Biochemist: The target is a DUF2218 domain-containing protein from Rhodobacterales: MQGQFRSTGRFSTPNAQKYMVQLCKHFGHKVPAEVEGDAGQVTFGMGLAQMQSDDQALTVVLSGDSGEAVASLQEVIDSHLQRFAFREEFSGMDWSVVAA

The starting minibinder is: GISEKELEELLKEFKKKLNPVEYALARFLGLAAKRDGASAKDVEEAINEVLELVKKKKLTEKNLEEVKKKHKAFRGLDPKKVIKPYIMLEELFS

The predicted pose of the binder on its target:
């Protein structure tokens, strides 16, 4: 399920895999989510989040069928990371402009 | 229609007052209305009317059709495409 509209976000952190796993486990209670190594994926009803972690950053690529759906998913990700990464004073991923 | 800057300013004001679900919905509606060429005044009024339905727990397809009749901002809006994301947002933030 991949839509035309996308945004890529980056959060520089040495704890990227931990946060990726937290995100996938949290959302997996409600929607399909997978983790395999340093990659993760969450299938939201309004779009898809594809995640990659390494020792420097968490990268999230959001895709959906409308720009507004992708923008809503940006808020979903940011709000949850704010809780998970509160010790790092997280204030939002560095999201690219939503574009088709 | 509403400019990118006008929408950003409007959404900044909403972010100050709204909980995360309400704000995510307002952002969704604003972007959808901007795509359809709506004026800034009509966008703000239409979003506020939807938010009142949310606060009263009356955001349904039927009630959203009534808001759509009053506001050209939502002329191209499909009520099912608002209700489905709203339900998901409520679930994801619970």
């Amino acid at each position: 399920m991949q839509g035309q509209f996308r945004s890529t976000g980056r959060f520089s952190t040495p704890n990227a895999q931990k946060y990726m796993v937290q995100l996938c486990k949290h959302f997996g209670h409600k929607v399909p989510a997978e983790v395999e190594g340093d990659a993760g994926q969450v299938t939201f009803g309004m779009g898809l989040a594809q995640m990659q972690s390494d020792d420097q950053a968490l990268t999230v690529v959001l895709s959906g069928d409308s720009g507004e759906a992708v923008a809503s998913l940006q808020e979903v990700i940011d709000s949850h990371l704010q809780r998970f990464a509160f010790r790092e004073e997280f204030s939002g991923m560095d999201w690219s402009v939503v574009a088709a | 229609g509403i400019s990118e800057k006008e929408l950003e300013e409007l959404l900044k004001e909403f972010k100050k007052k709204l909980n995360p679900v309400e704000y995510a919905l307002a952002r969704f509606l604003g972007l959808a209305a901007k795509r359809d060429g709506a004026s800034a005044k009509d966008v703000e009024e239409a979003i506020n009317e939807v938010l009142e339905l949310v606060k009263k727990k009356k955001l349904t397809e039927k009630n959203l059709e009534e808001v759509k009749k009053k506001h050209k901002a939502f002329r191209g809006l499909d009520p099912k495409k608002v209700i489905k994301p709203y339900i998901m947002l409520e679930e994801l933030f619970s």

Structural biologist: The structures and binding effects are all computed, not measured, and may be mistaken.

Biochemist: In the binder, Y23 rests against target E75, L92 against F27, F44 and V76, and F93 against V76, S79 and H80. Can you tell me whether Y23R/L92F/F93Y improves or worsens binding?

Structural biologist: It worsens predicted binding, and no reliable bound structure emerges. The larger groups at 92 and 93 may fit poorly, but any of the three substitutions could be responsible. The starting design remains our baseline.

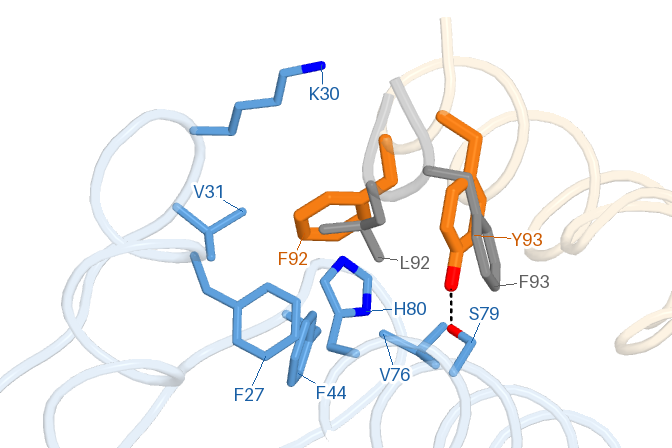
L92F and F93Y near target F27, F44, V76, S79 and H80, with old side chains gray, new ones orange and target residues blue. Only one of the repeated predictions is pictured each time, with dashes for its possible hydrogen bonds; the text goes by what most predictions agree on, which may be fewer bonds.

Biochemist: A24, in binder helix 2, just grazes target S72 and E75. Does A24N make this a better binder?

Structural biologist: No, it is predicted to make a worse one, with no clear placement on the target. There may be too little room for asparagine.

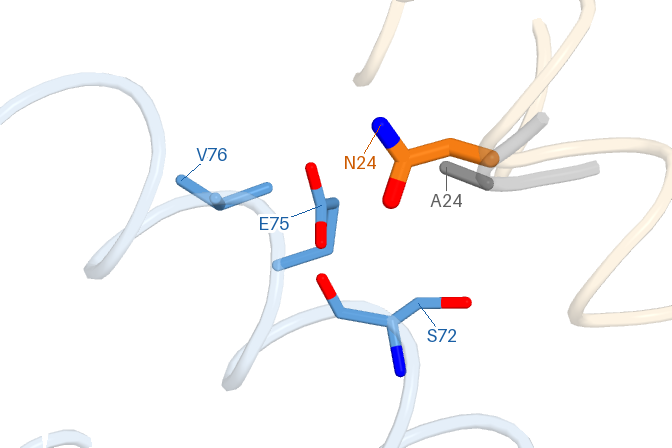
A24N with target S72, E75 and V76.

Biochemist: Consider L89Q in binder helix 5, where leucine lies against target M46. Does it raise, lower or preserve binding?

Structural biologist: It lowers predicted binding and leaves the docking uncertain. A polar amide is probably a poorer partner than leucine for the greasy methionine.

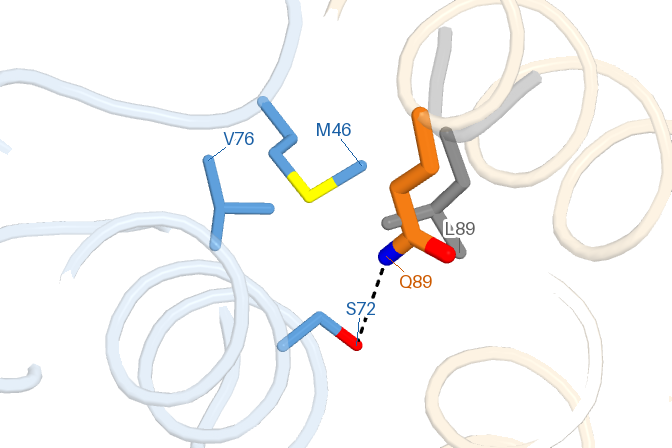
L89Q with target M46, S72 and V76.

Biochemist: R35, in binder helix 2, forms a salt bridge with target E68. Is R35E likely to harm binding?

Structural biologist: No, it is predicted to be about neutral. E35 finds no lasting partner, binder F28 loses target A69, and binder P20 picks up target S79. The salt bridge seems dispensable, perhaps because water competes for those charges. The baseline keeps R35.

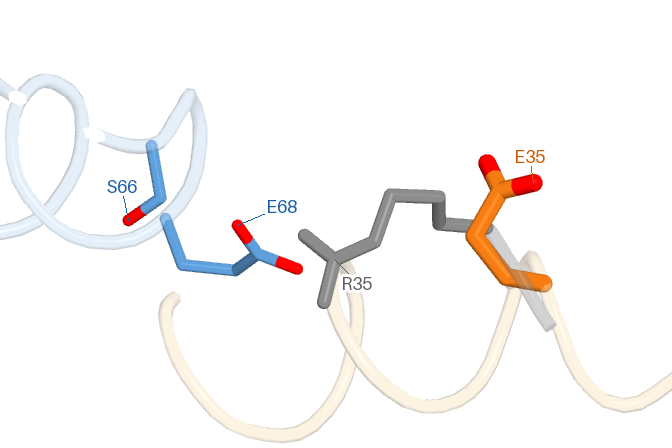
R35E with target S66 and E68.

Biochemist: Binder F93, in helix 5, lies against target V76, S79 and H80. Might the F93I variant bind more poorly?

Structural biologist: Yes, poorer binding is expected, and there is no dependable model of the complex. Branched isoleucine probably cannot cover that surface as a flat ring does.

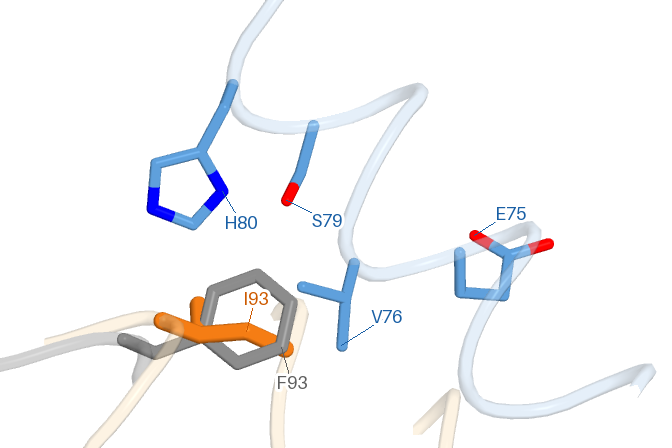
F93I with target V76, S79 and H80.

Biochemist: Binder K15 in helix 1 brushes target E75, K84 in helix 5 has no consistent contact, and the terminal S94 brushes target K30. Does K15N/K84L/S94E improve or worsen binding?

Structural biologist: It worsens it in the prediction, leaving the binder's position unresolved. Such marginal contacts do not explain the loss.

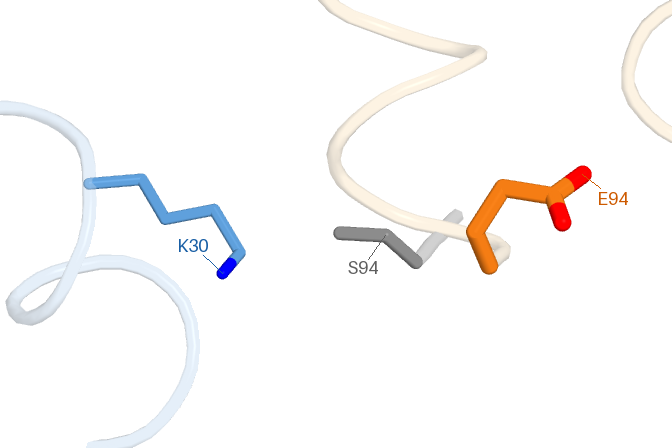
S94E with target K30, the variant overlaid on the earlier design's pose.

Biochemist: Does A24D, replacing the binder alanine that grazes target S72 and E75, make a better binder?

Structural biologist: No, a worse one is predicted, without a trustworthy docking. Aspartate adds bulk, and its charge may also repel target E75.

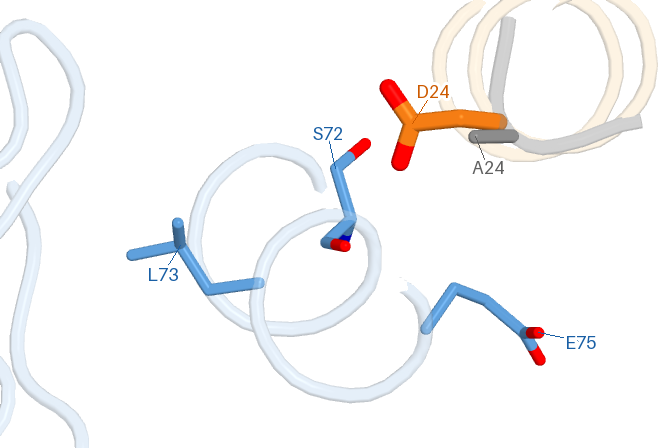
A24D with target S72, L73 and E75, the variant overlaid on the earlier design's pose.

Biochemist: Consider P85A in binder helix 5, where proline only skims target M46. Does it raise, lower or preserve binding?

Structural biologist: It raises predicted binding greatly and becomes the baseline. Alanine still only skims M46, but binder E4 now meets target V97, and binder L31 gains target G67 and A71. Proline restricts the backbone and lacks an amide hydrogen, so replacing it with a small helix former may let the binder settle better.

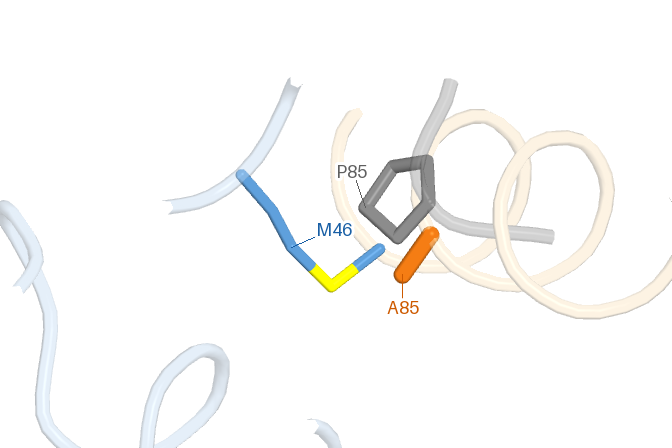
P85A with target M46.

Biochemist: In this baseline, binder A24 sits against target S72 and E75. Is A24H likely to be harmful?

Structural biologist: Yes, it is predicted to be very harmful, and no convincing complex forms. The ring probably crowds a spot where helix 2 approaches the target closely.

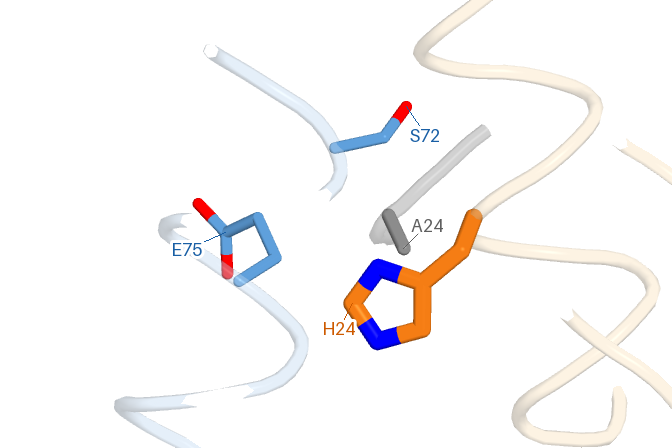
A24H with target S72 and E75.

Biochemist: A32, in binder helix 2, touches target E68. Might the A32R variant bind more poorly?

Structural biologist: Yes, poorer binding is expected, even though arginine keeps that contact and adds a salt bridge to E68. Binder L31 gains target V98, while binder E4 loses target V97. The charge pair may not repay the cost of accommodating a long side chain.

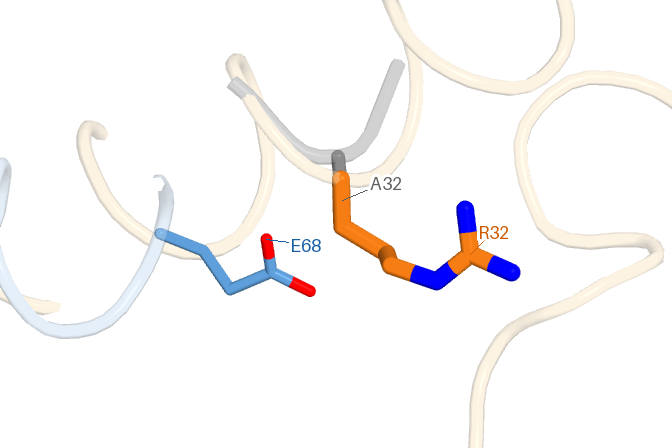
A32R with target E68.

Biochemist: Can you tell me whether A32Y, at that same contact with target E68, improves or worsens binding?

Structural biologist: It worsens predicted binding sharply. Tyrosine still touches E68, but target K30 loses hydrogen bonds to binder S94 and the backbone of binder E91. Together with the arginine result, this suggests that bulk at 32 disturbs how the binder sits.

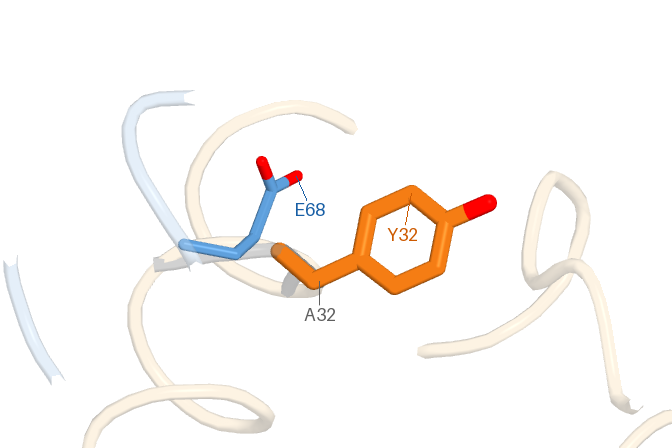
A32Y with target E68.

Biochemist: Binder A85 hardly reaches target M46. Does A85M make a better binder?

Structural biologist: No, a worse one, by prediction. Methionine does pack against target M46 and A69, but binder L89 loses target S72 and binder F93 loses target E75. Filling that space may displace the rest of helix 5.

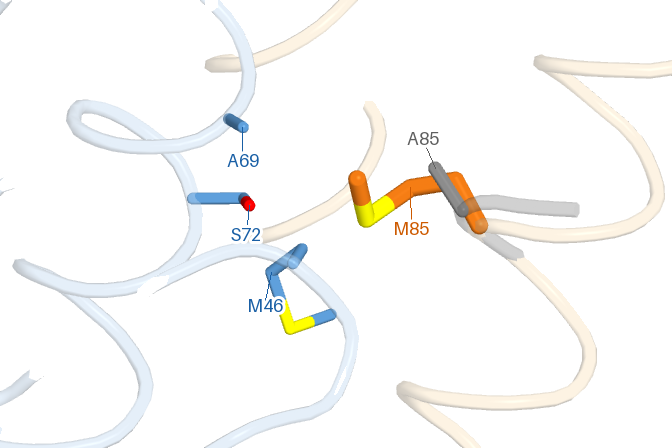
A85M with target M46, A69 and S72.

Biochemist: Consider F28L/L89D/L92E. Binder F28, in helix 2, contacts target E68 and A69, and L89 contacts target M46 and S72. L92 sits on target F27, F44 and V76, with its backbone hydrogen-bonded to K30. Is binding raised, lowered or preserved?

Structural biologist: Predicted binding is lowered a great deal, and the binder docks differently. L28 only grazes target E75, D89 forms a salt bridge with target R83, and E92 has no stable partner. Burying two carboxylates on a hydrophobic patch is probably too costly, though the three effects cannot be separated.

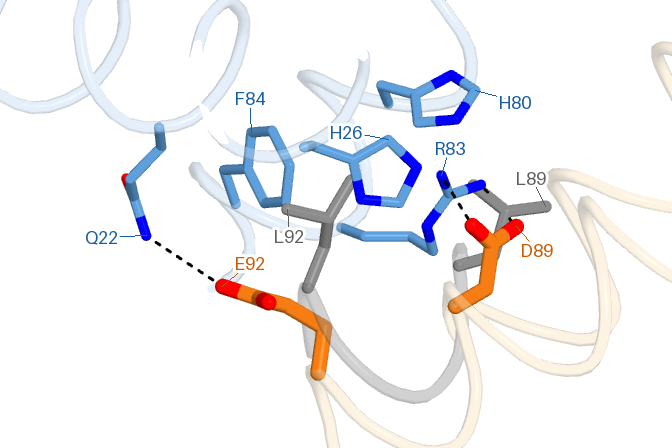
L92E and L89D with target H26, H80, R83 and F84, the old binder overlaid on the new pose.

Biochemist: L31, in binder helix 2, covers target G67, E68 and A71. Is L31V likely to harm binding?

Structural biologist: No, it is predicted to help, and it joins P85A in the baseline. Valine touches the same residues, while binder E4 loses target V97. The contacts do not explain the gain, though a shorter side chain may fit this stretch of target helix more neatly.

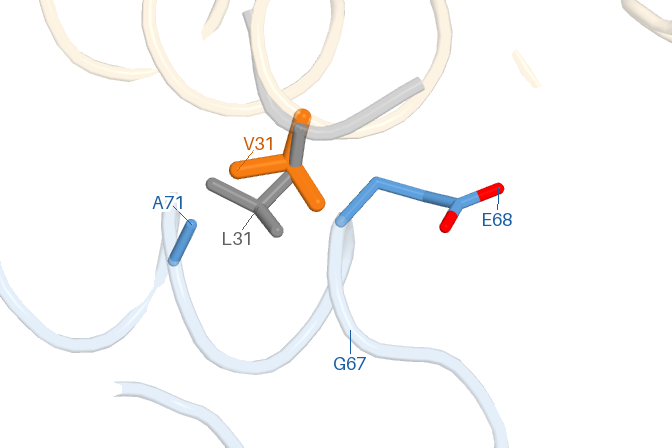
L31V with target G67, E68 and A71.

Biochemist: In binder helix 5, M88 lies on target G45 and M46, E91 lightly touches K30, and F93 covers V76, S79 and H80. Might the M88E/E91L/F93H variant bind more poorly?

Structural biologist: No, it is expected to bind better, and all three substitutions enter the baseline. E88 packs against target F44, G45 and M46 and hydrogen-bonds to the backbone of the latter two. L91 rests on target K30, with a hydrogen bond from its own backbone. H93 stays against target V76 and H80 and hydrogen-bonds to S79. A carboxylate suits a loop's free amides, and histidine offers a ring with polar edges, but no single substitution can be given the credit.

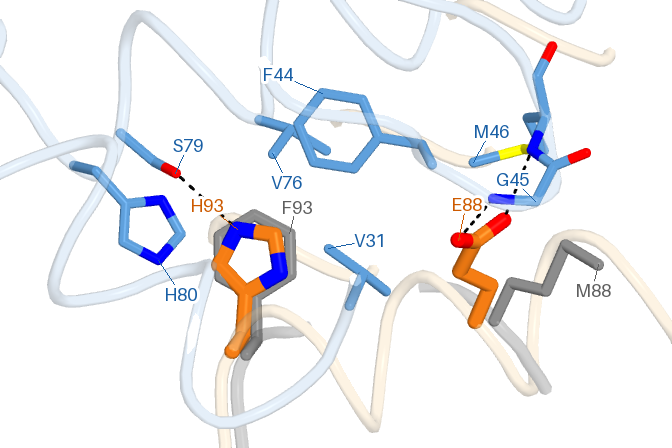
F93H and M88E with target F44, G45, M46, V76, S79 and H80.

Biochemist: Binder E88 now holds that target loop, L89 touches target M46, and the S94 backbone bonds to target K30. Does E88I/L89F/S94E improve or worsen binding?

Structural biologist: It worsens computed binding. I88 keeps only target M46, F89 reaches M46, S72 and V76, and E94 retains the backbone bond. Binder F28 gains target M46, while binder R27 and V31 lose target A71. Losing the loop hydrogen bonds is a plausible cause, but it is not isolated here.

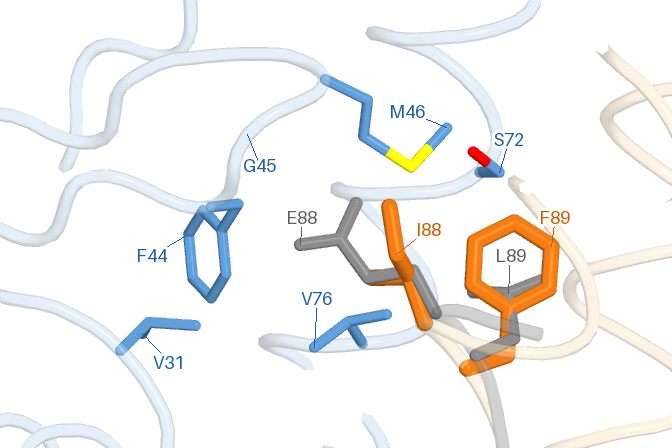
E88I and L89F with target F44, G45, M46, S72 and V76.

Biochemist: Binder A24 currently rests against target E75. Does A24R make a better binder?

Structural biologist: No, a far worse one is predicted. Arginine packs against target E75 and V76 and hydrogen-bonds to S79, while its backbone bonds to S72. However, binder R27 shifts onto target E75, giving up A71 and its hydrogen bond to Q74, and binder P20 loses target S79. The larger residue seems to make its contacts at its neighbors' expense.

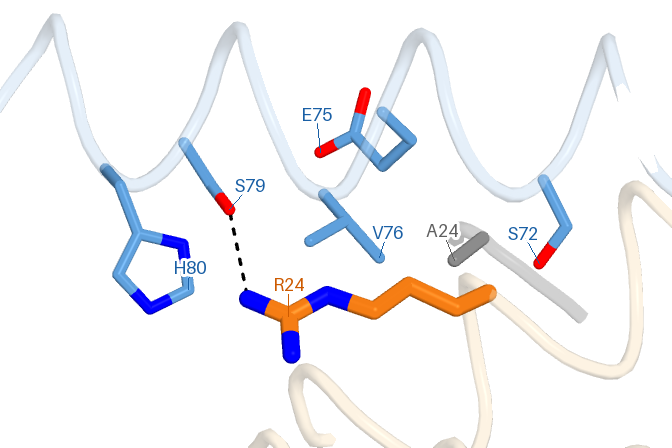
A24R with target S72, E75, V76 and S79.

Biochemist: Consider F28M, where the binder's ring spans target E68, A69 and S72. Does it raise, lower or preserve binding?

Structural biologist: It roughly preserves predicted binding, so F28 stays. Methionine keeps E68 and S72, binder L77 and A85 gain target E68 and M46 respectively, and the binder's A24 backbone bonds to target S72. A flexible hydrophobic chain can apparently stand in for the ring.

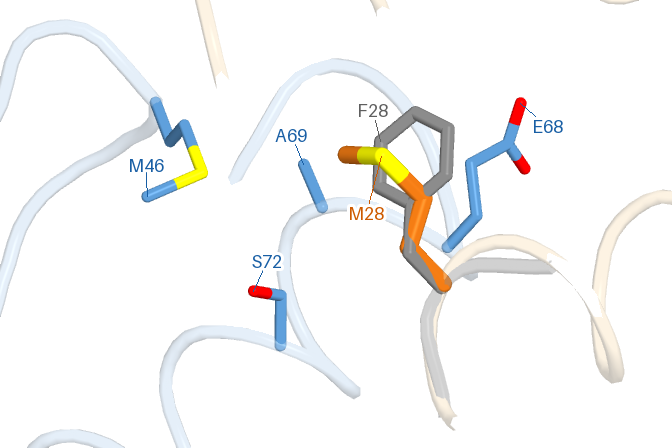
F28M with target M46, E68, A69 and S72.

Biochemist: Which design comes out best overall?

Structural biologist: The one carrying L31V/P85A/M88E/E91L/F93H, which is predicted to bind far better than the start and has a confidently modelled interface: GISEKELEELLKEFKKKLNPVEYALARFLGVAAKRDGASAKDVEEAINEVLELVKKKKLTEKNLEEVKKKHKAFRGLDPKKVIKAYIELELLHS

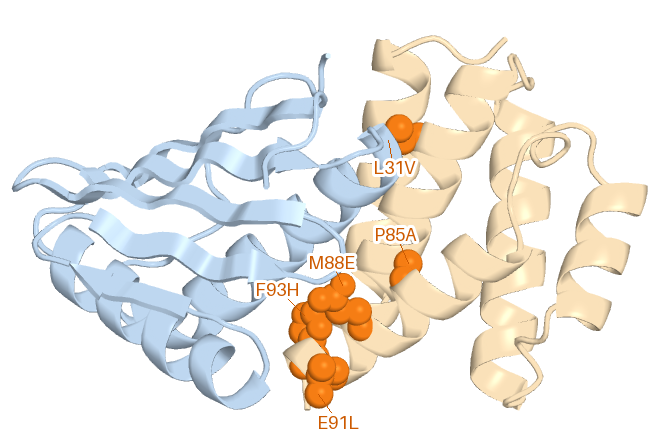
The whole final complex, with the target pale blue, the binder pale orange and side chains that differ from the start as orange spheres.

Biochemist: What does this target want from a binder?

Structural biologist: The predictions favor an interface carried by binder helices 2 and 5. Helix 2 follows the target helix from G67 to S79, with binder Y23 on target E75 and binder R27 hydrogen-bonding to target A71 and Q74. It does best with alanine at 24 and 32, compact valine at 31, and phenylalanine or methionine at 28. The salt bridge from 35 appears optional.

On helix 5, they favor alanine at 85 and leucines at 89 and 92 to cover target M46, F27, F44 and V76. Around that hydrophobic center, they favor a combination of glutamate at 88 for the target's loop backbone, leucine at 91 against target K30, and histidine at 93 beside target S79 and H80.

They argue against enlarging 24 or 32, using proline or methionine at 85, making the central leucines polar, or swapping the ring at 93 for isoleucine. Extra contacts from a bulkier residue are a poor bargain in these models when they cost contacts elsewhere.